# Fitting a minibinder to ribonuclease VapC

How can one small protein complement a surface that is acidic in one place, greasy in another and basic in between? This site on ribonuclease VapC from Actinomycetes combines a loop rich in carboxylates with helices bearing both nonpolar side chains and arginines. Every structure and binding effect described here is computed, and none of these binders has been made or assayed.

Target sequence: MIVWDTGPLIAAADSDDEHHARSVALMRRTPRPLLVPYPVLTEVCFMLEREKGTRAEAAFLRSISTGQISLIPLARQDLDRMVELVEKYSDFPLGAVDASVLAITERLDADAIATLDRRHFSVVRLTKPVALLP

Starting binder, 91 residues: SLLDDDLGDFYFIFDLFANPEAMEEYEKKMKEIRESAKALGMTEQEYRKLRKKVKKKRAELKQKYYDKYGESPKAEELLQKELEKEIKKML

Co-folded model of the target and the binder:
């Protein structure tokens, strides 16, 4: 089970992204649907619209409506966990979107996080080991 | 080529999975990128980063020369000449 962060989703959408190939390879080998937290949806949509325009944003939204991506809503316990994480790692600082990925990863007992931000995700200690992909 | 205008390089991979001809075209382009990076002695990651810089510079020069001469063969000639110089600086 893999929980998806923003970075690989943006990289897979942009053939000029320096991480494009490895992000696409991860997507191709990952069973559908991809698990995407709601805060990540908002961040991806914002970045796609700004950098690539409405057609790109709409294509991403269509992948959700057609069942390629499953949105994971925040539960109350995720928000409580996010408070703990952002306070504990305030010196990074750990952002709320990253904290939501971490909290959902713990709640779902996921094996891995799909991310390009190893700097932040490698330092945070969760209740069990989680792999960082690609 | 770094001098080529590669418009519309947006790919959402799920759309490509549903269309074999689009996927084949995508795969051909990825092979060309890999071969181009090798020819320049750089990784694919480095080459993609360079392509992004070139694309941004092309957009800037396009605005500059189109504002001055309109969309014309003269504007395109001047744009391509300056872009080539800028690419040499990036290499």
């Amino acid at each position: 089970m893999i929980v998806w962060d923003t970075g690989p989703l943006i990289a897979a959408a942009d053939s000029d992204d320096e991480h494009h190939a490895r992000s696409v390879a991860l997507m191709r080998r990952t069973p559908r649907p991809l698990l995407v937290p709601y805060p990540v949806l908002t961040e991806v949509c914002f970045m796609l619209e700004r950098e690539k325009g409405t057609r790109a944003e709409a294509a991403f939204l269509r992948s959700i409506s057609t069942g390629q991506i499953s949105l994971i809503p925040l539960a109350r316990q995720d928000l409580d966990r996010m408070v703990e994480l952002v306070e504990k790692y305030s010196d990074f600082p750990l952002g709320a979107v990253d904290a939501s990925v971490l909290a959902i990863t713990e709640r779902l007992d996921a094996d891995a996080i799909a991310t390009l931000d190893r700097r932040h995700f490698s330092v945070v200690r969760l209740t069990k080991p989680v792999a960082l992909l690609p | 080529s770094l001098l080529d205008d590669d418009l519309g390089d947006f790919y959402f991979i799920f759309d490509l999975f549903a269309n074999p001809e689009a996927m084949e075209e995508y795969e051909k382009k990825m092979k060309e990128i890999r071969e181009s990076a090798k020819a320049l002695g750089m990784t694919e990651q480095e080459y993609r980063k360079l392509r992004k810089k070139v694309k941004k510079k092309r957009a800037e020069l396009k605005q500059k020369y189109y504002d001055k001469y309109g969309e014309s063969p003269k504007a395109e000639e001047l744009l391509q000449k300056e872009l080539e110089k800028e690419i040499k600086k990036m290499l």

At the outset, binder F10, I13 and F17 rest against target A13, V24 and R32. On the binder's helix 2, Y26 and M30 meet target H20, while E27 pairs with target R28. Helix 3 faces the target's acidic loop, D14 to E18. Each step mutates the current lead, the best design so far.

## Step 1: K49R

What does arginine do in place of this helix 3 lysine?

Prediction: Stability is essentially unchanged, and the mutation is set aside. K49 has no lasting contact, whereas R49 forms a salt bridge with target E18. Binder Y26 loses its packing against target H20, possibly offsetting the gain.

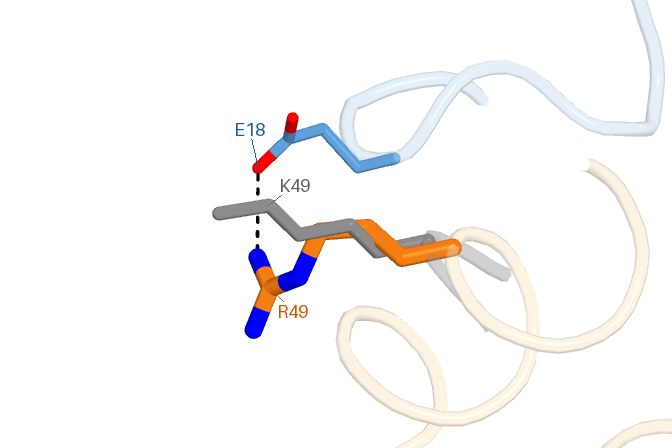
K49R beside target E18, with the old side chain gray, the new one orange and target residues blue. In every panel, a dashed line is a polar contact in that particular model; the discussion ignores those that don't recur across predictions.

## Step 2: Y11I

Suppose a loop tyrosine becomes a smaller, branched isoleucine?

Prediction: The complex is about as stable as before, so Y11 stays. Tyrosine only grazes target A13, while isoleucine makes a backbone hydrogen bond to it and leans on target S15. Extra contacts need not bring a net benefit.

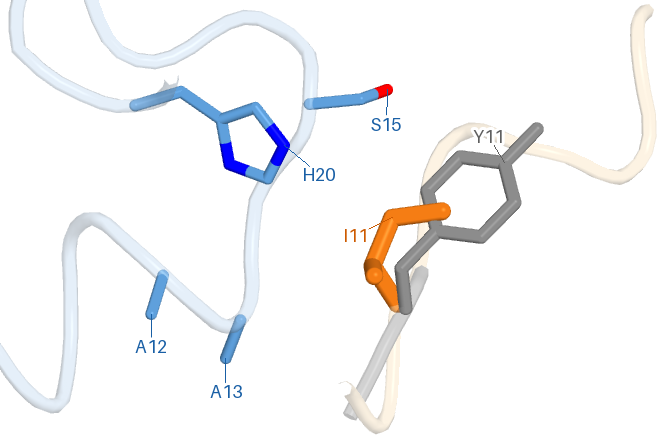
Y11I near target A12, A13, S15 and H20.

## Step 3: R51V

How does valine compare with arginine on helix 3?

Prediction: R51V is predicted to destabilize the complex. R51 lies against target D16 in a salt bridge, which valine cannot form. That is a plausible cause, but the variant cannot be placed reliably on the target.

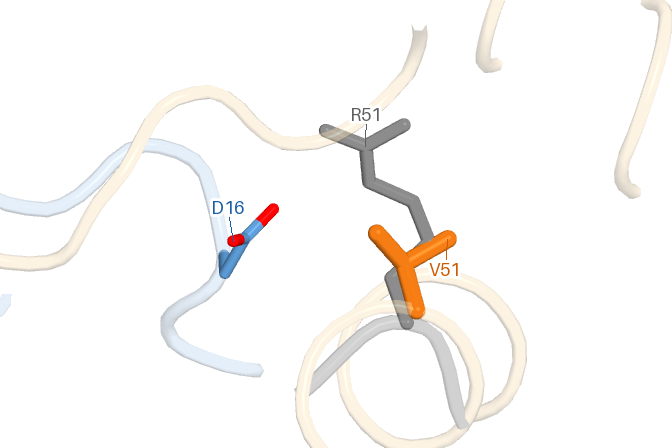
R51V laid onto the earlier design's pose, beside target D16.

## Step 4: R48W

What about tryptophan one helical turn away?

Prediction: A less stable complex is expected. R48 donates a hydrogen bond to the backbone of target S15 and lies along D16 and E18. A rigid, neutral ring may suit this acidic loop poorly, though the variant's binding geometry is uncertain.

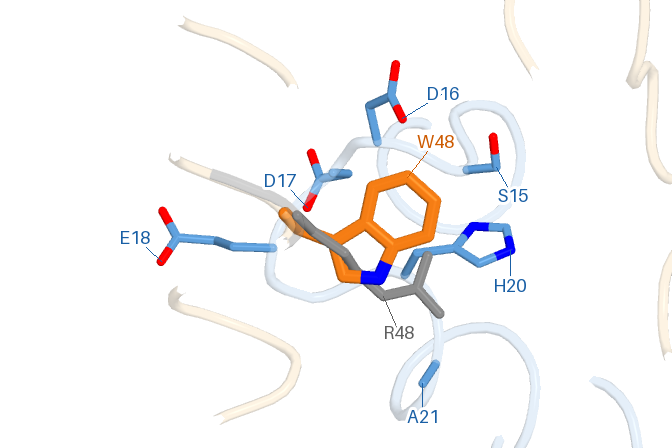
R48W laid onto the earlier design's pose, near target S15 to E18, H20 and A21.

## Step 5: Y11R/Y26N

What follows when two tyrosines give way to more polar residues?

Prediction: The pair is predicted to destabilize the complex. Loop residue Y11 merely brushes target A13, but Y26 on helix 2 both packs against and hydrogen-bonds to target H20. Losing that ring may matter, yet no dependable pose emerges and neither mutation is isolated.

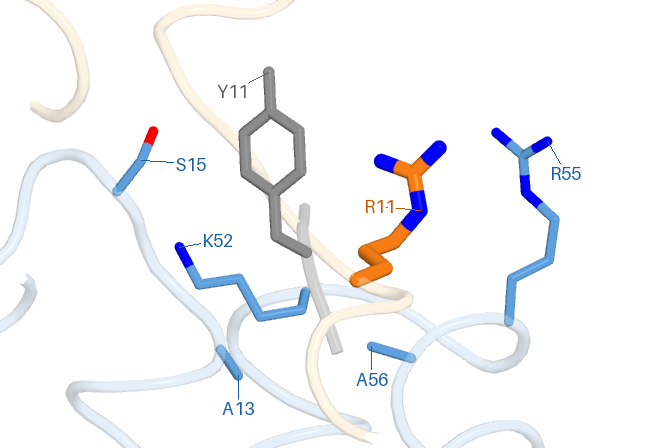
Y11R with target A13, S15, K52, R55 and A56.

## Step 6: L7S/F12W

What if the binder's loop trades leucine for serine and phenylalanine for tryptophan?

Prediction: Together they are predicted to stabilize the complex greatly, and this design becomes the current lead. Position 7 holds no steady contact before or after. F12 has none either, but W12 settles against target A12, A13, M27, A59 and F60 and hydrogen-bonds to S63. Indole offers a broad nonpolar face plus an NH donor, a likely explanation, although serine's share cannot be separated.

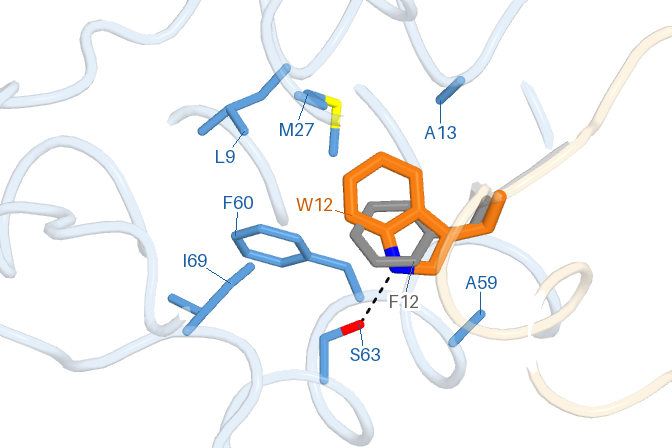
F12W among target L9, A13, M27, A59, F60, S63 and I69.

## Step 7: D15F

How does phenylalanine fare in place of a helix 1 aspartate?

Prediction: Strong destabilization is predicted. D15 sits at the edge of target A59 and R62, and F15 finds no stable partner. Lost attraction to the positive R62 may contribute.

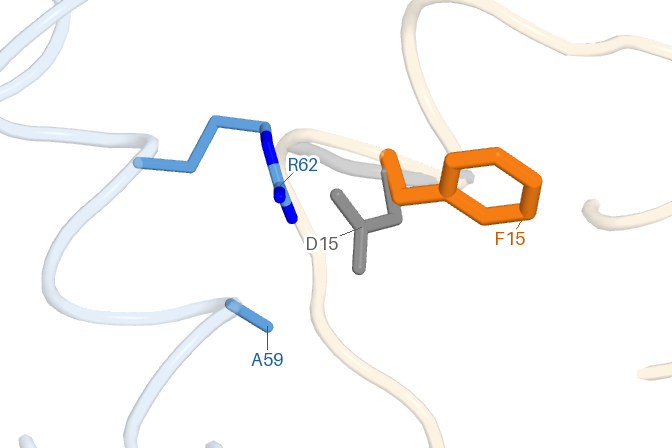
D15F near target A59 and R62.

## Step 8: K52N

Does it matter whether this helix 3 residue is charged or simply polar?

Prediction: Asparagine is predicted to destabilize the complex. Binder K52's salt bridge with target D14 gives way to a hydrogen bond with the backbone of target D16, apparently a poor exchange beside so many carboxylates.

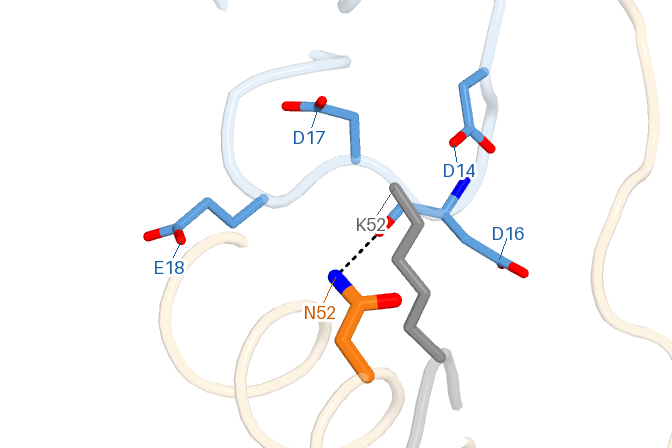
K52N facing target D14, D16, D17 and E18.

## Step 9: F17Y

What difference does one hydroxyl on helix 1 make?

Prediction: F17Y is predicted to stabilize the complex and joins the current lead. Phenylalanine touches target R28 and R32, while tyrosine keeps only R32. The contacts do not explain the gain, though a more polar ring may suit these charged surroundings.

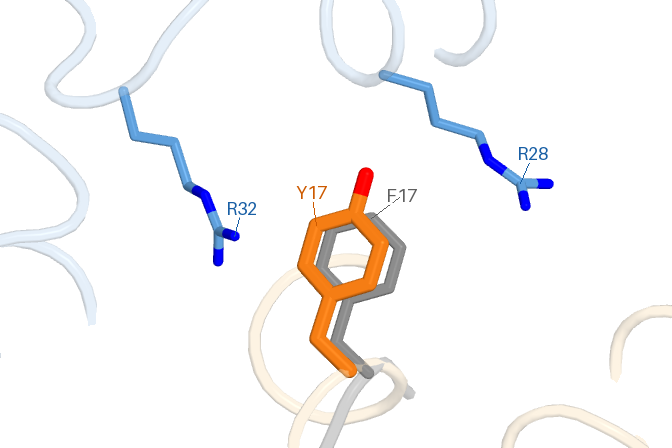
F17Y beside target R28 and R32.

## Step 10: D9E

And if an acidic loop side chain grows by one carbon?

Prediction: The modelled complex is destabilized. D9 has no persistent contact. E9 makes backbone hydrogen bonds with target S15 but brings its charge near target D16, and repulsion may outweigh the new bonds.

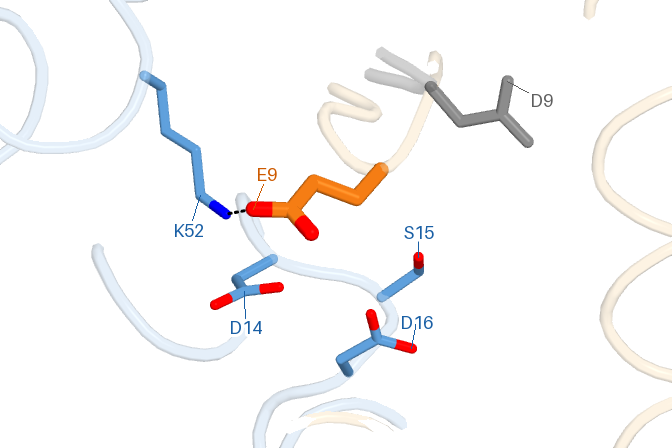
D9E with the old binder laid onto the new pose, near target D14, S15, D16 and K52.

## Step 11: M30N

What happens when a helix 2 methionine becomes asparagine?

Prediction: M30N is predicted to destabilize the complex sharply. M30 only skims target S15 and H20, and N30 holds no contact. Among other rearrangements, binder F10, D15 and Y17 let go of target R55, R62 and R32. Methionine may therefore support the binder's shape or seating.

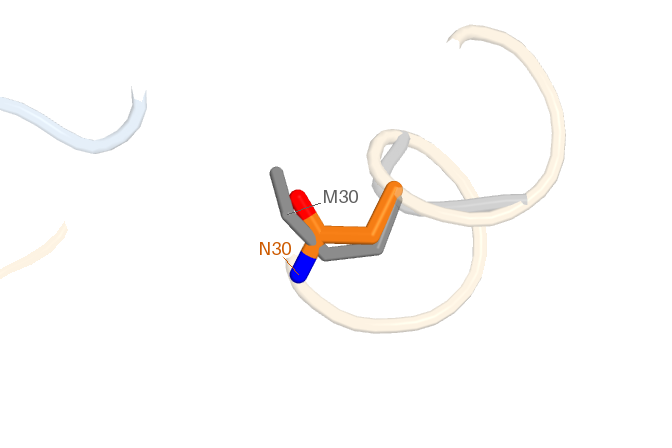
M30N with the old binder laid onto the new pose and no target residue close enough to draw.

## Step 12: Y17S/M30I

How about isoleucine there, together with serine at position 17?

Prediction: This combination is expected to destabilize the complex. S17 gives up tyrosine's contact with target R32, I30 scarcely reaches target H20, and binder E27 loses its salt bridge to target R28. Either mutation could be responsible.

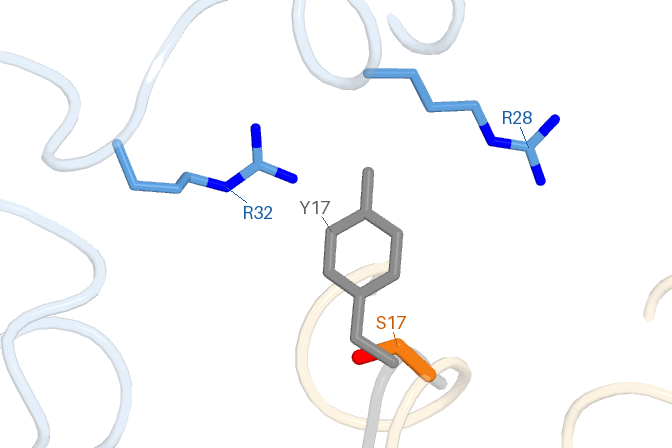
Y17S near target R28 and R32.

## Step 13: L16V

Does trimming a helix 1 leucine to valine register?

Prediction: It does, as a predicted destabilization. Neither side chain engages the target steadily, yet binder F10, Y17 and E27 lose contacts while others appear. Valine is less favorable in helices and may shift helix 1.

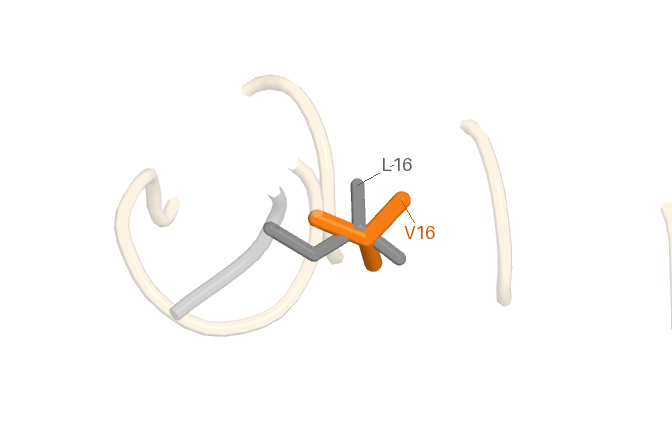
L16V, with no target residue close enough to draw.

## Step 14: K55R

What comes of swapping lysine for arginine farther along helix 3?

Prediction: K55R is predicted to stabilize the complex and is carried into the current lead. Lysine pairs with target D16 alone, whereas arginine bridges D14 and D16. Its broad guanidinium group probably gains enough from the two carboxylates to tolerate the positive target K52 nearby.

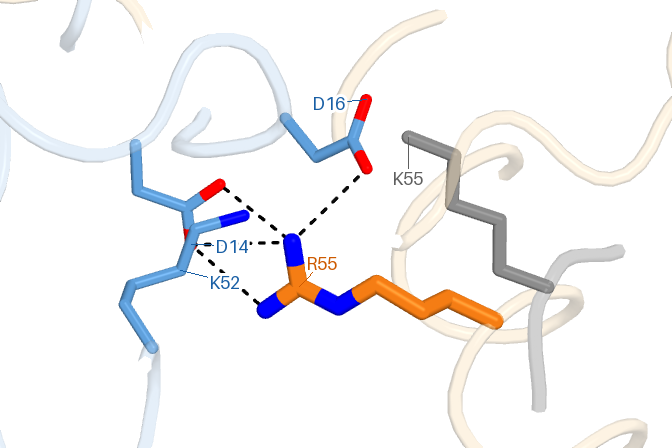
K55R with target D14, D16 and K52.

## Step 15: F14I/Q45F

Suppose helix 1 loses an aromatic ring while helix 3 gains one?

Prediction: Computed stability holds roughly level, and the current lead stays. I14 retains target M27, Q68 and I69, trading R32 and L34 for S63. F45 keeps glutamine's contact with target E18 and adds H19. The two effects may be small, or they may cancel.

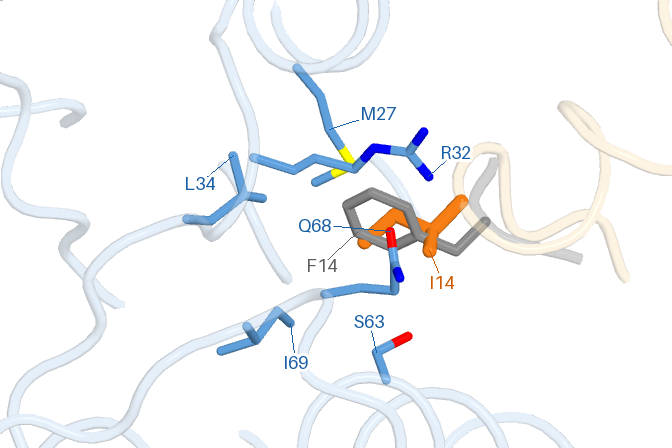
F14I among target M27, R32, L34, S63, Q68 and I69.

## Step 16: M23F

What does phenylalanine offer in place of this helix 2 methionine?

Prediction: No appreciable change in stability is expected, so M23 remains. The ring turns a glancing contact with target R28 into steady packing, seemingly to little effect.

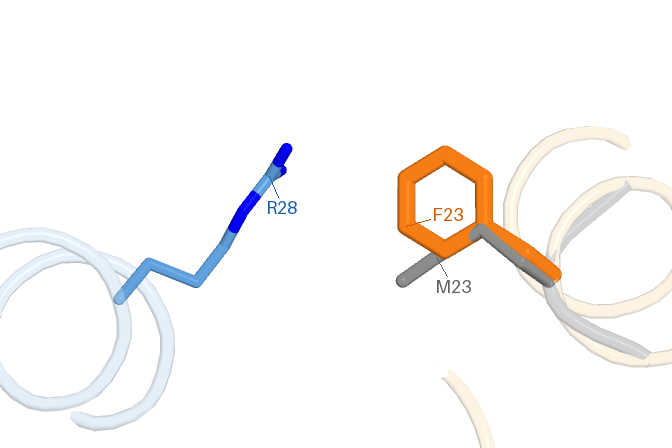
M23F beside target R28.

## Step 17: S7Y/R51N

How do a loop tyrosine and a helix 3 asparagine act together?

Prediction: They are predicted to destabilize the complex severely. S7 lightly touches target K52, while Y7 has no steady partner. N51 still meets target D16, but with a hydrogen bond instead of a salt bridge. Lost charge would fit R51V too, though tyrosine may share the blame, since the binder's loop contacts also shift.

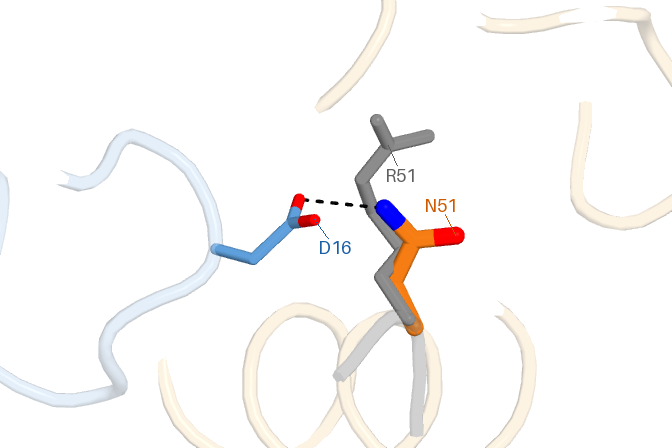
R51N beside target D16.

## Step 18: R48L

What does leucine do at position 48?

Prediction: The computed destabilization is large. R48 hydrogen-bonds to the backbone of target S15 and spans D16, D17, E18 and H20, whereas leucine reaches only D16. Binder K52 also loses its bridge to target D14. Together with R48W, this suggests a need for arginine's reach and polar, charged tip.

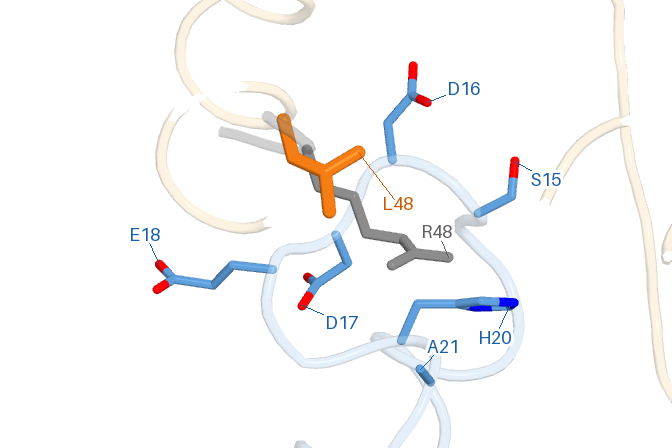
R48L near target S15 to E18, H20 and A21.

## The resulting design

The best design overall carries L7S/F12W/F17Y/K55R. It is predicted to form a far more stable complex than the starting binder, with a confidently modelled interface.

Final sequence: SLLDDDSGDFYWIFDLYANPEAMEEYEKKMKEIRESAKALGMTEQEYRKLRKKVRKKRAELKQKYYDKYGESPKAEELLQKELEKEIKKML

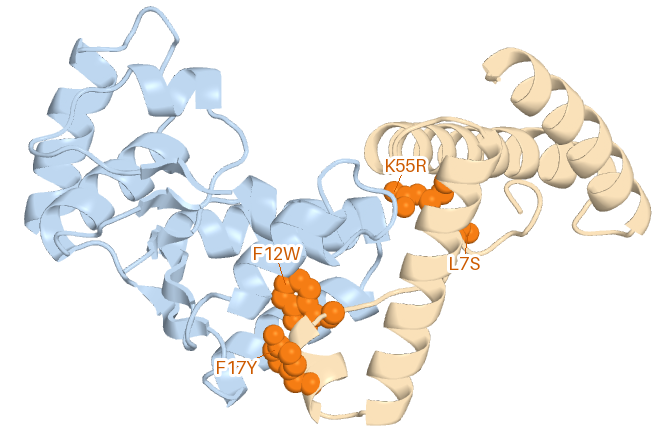
The final complex, with the target pale blue, the binder pale orange and side chains that differ from the start as orange spheres.

## What does this target want?

The predictions favor long, positive side chains opposite the target's acidic loop: binder R48 along the loop, R51 at target D16, K52 at target D14, and R55 between those two aspartates. Every variant that neutralizes one of these fares worse, while an extra salt bridge from binder position 49 brings no clear gain.

At the nonpolar patch around target A13, M27, A59 and F60, they favor binder W12, whose ring also hydrogen-bonds to target S63, with the caveat that it arrives alongside S7. Binder F10, I13 and F14 extend the packing. Nearby, the preferred design sets Y17 against target R32, Y26 against target H20 and E27 against target R28.

The predictions argue against lengthening binder D9 toward the acidic loop, replacing D15 with phenylalanine, or shortening L16 and M30. Even residues that hardly meet the target may help hold the interface in place.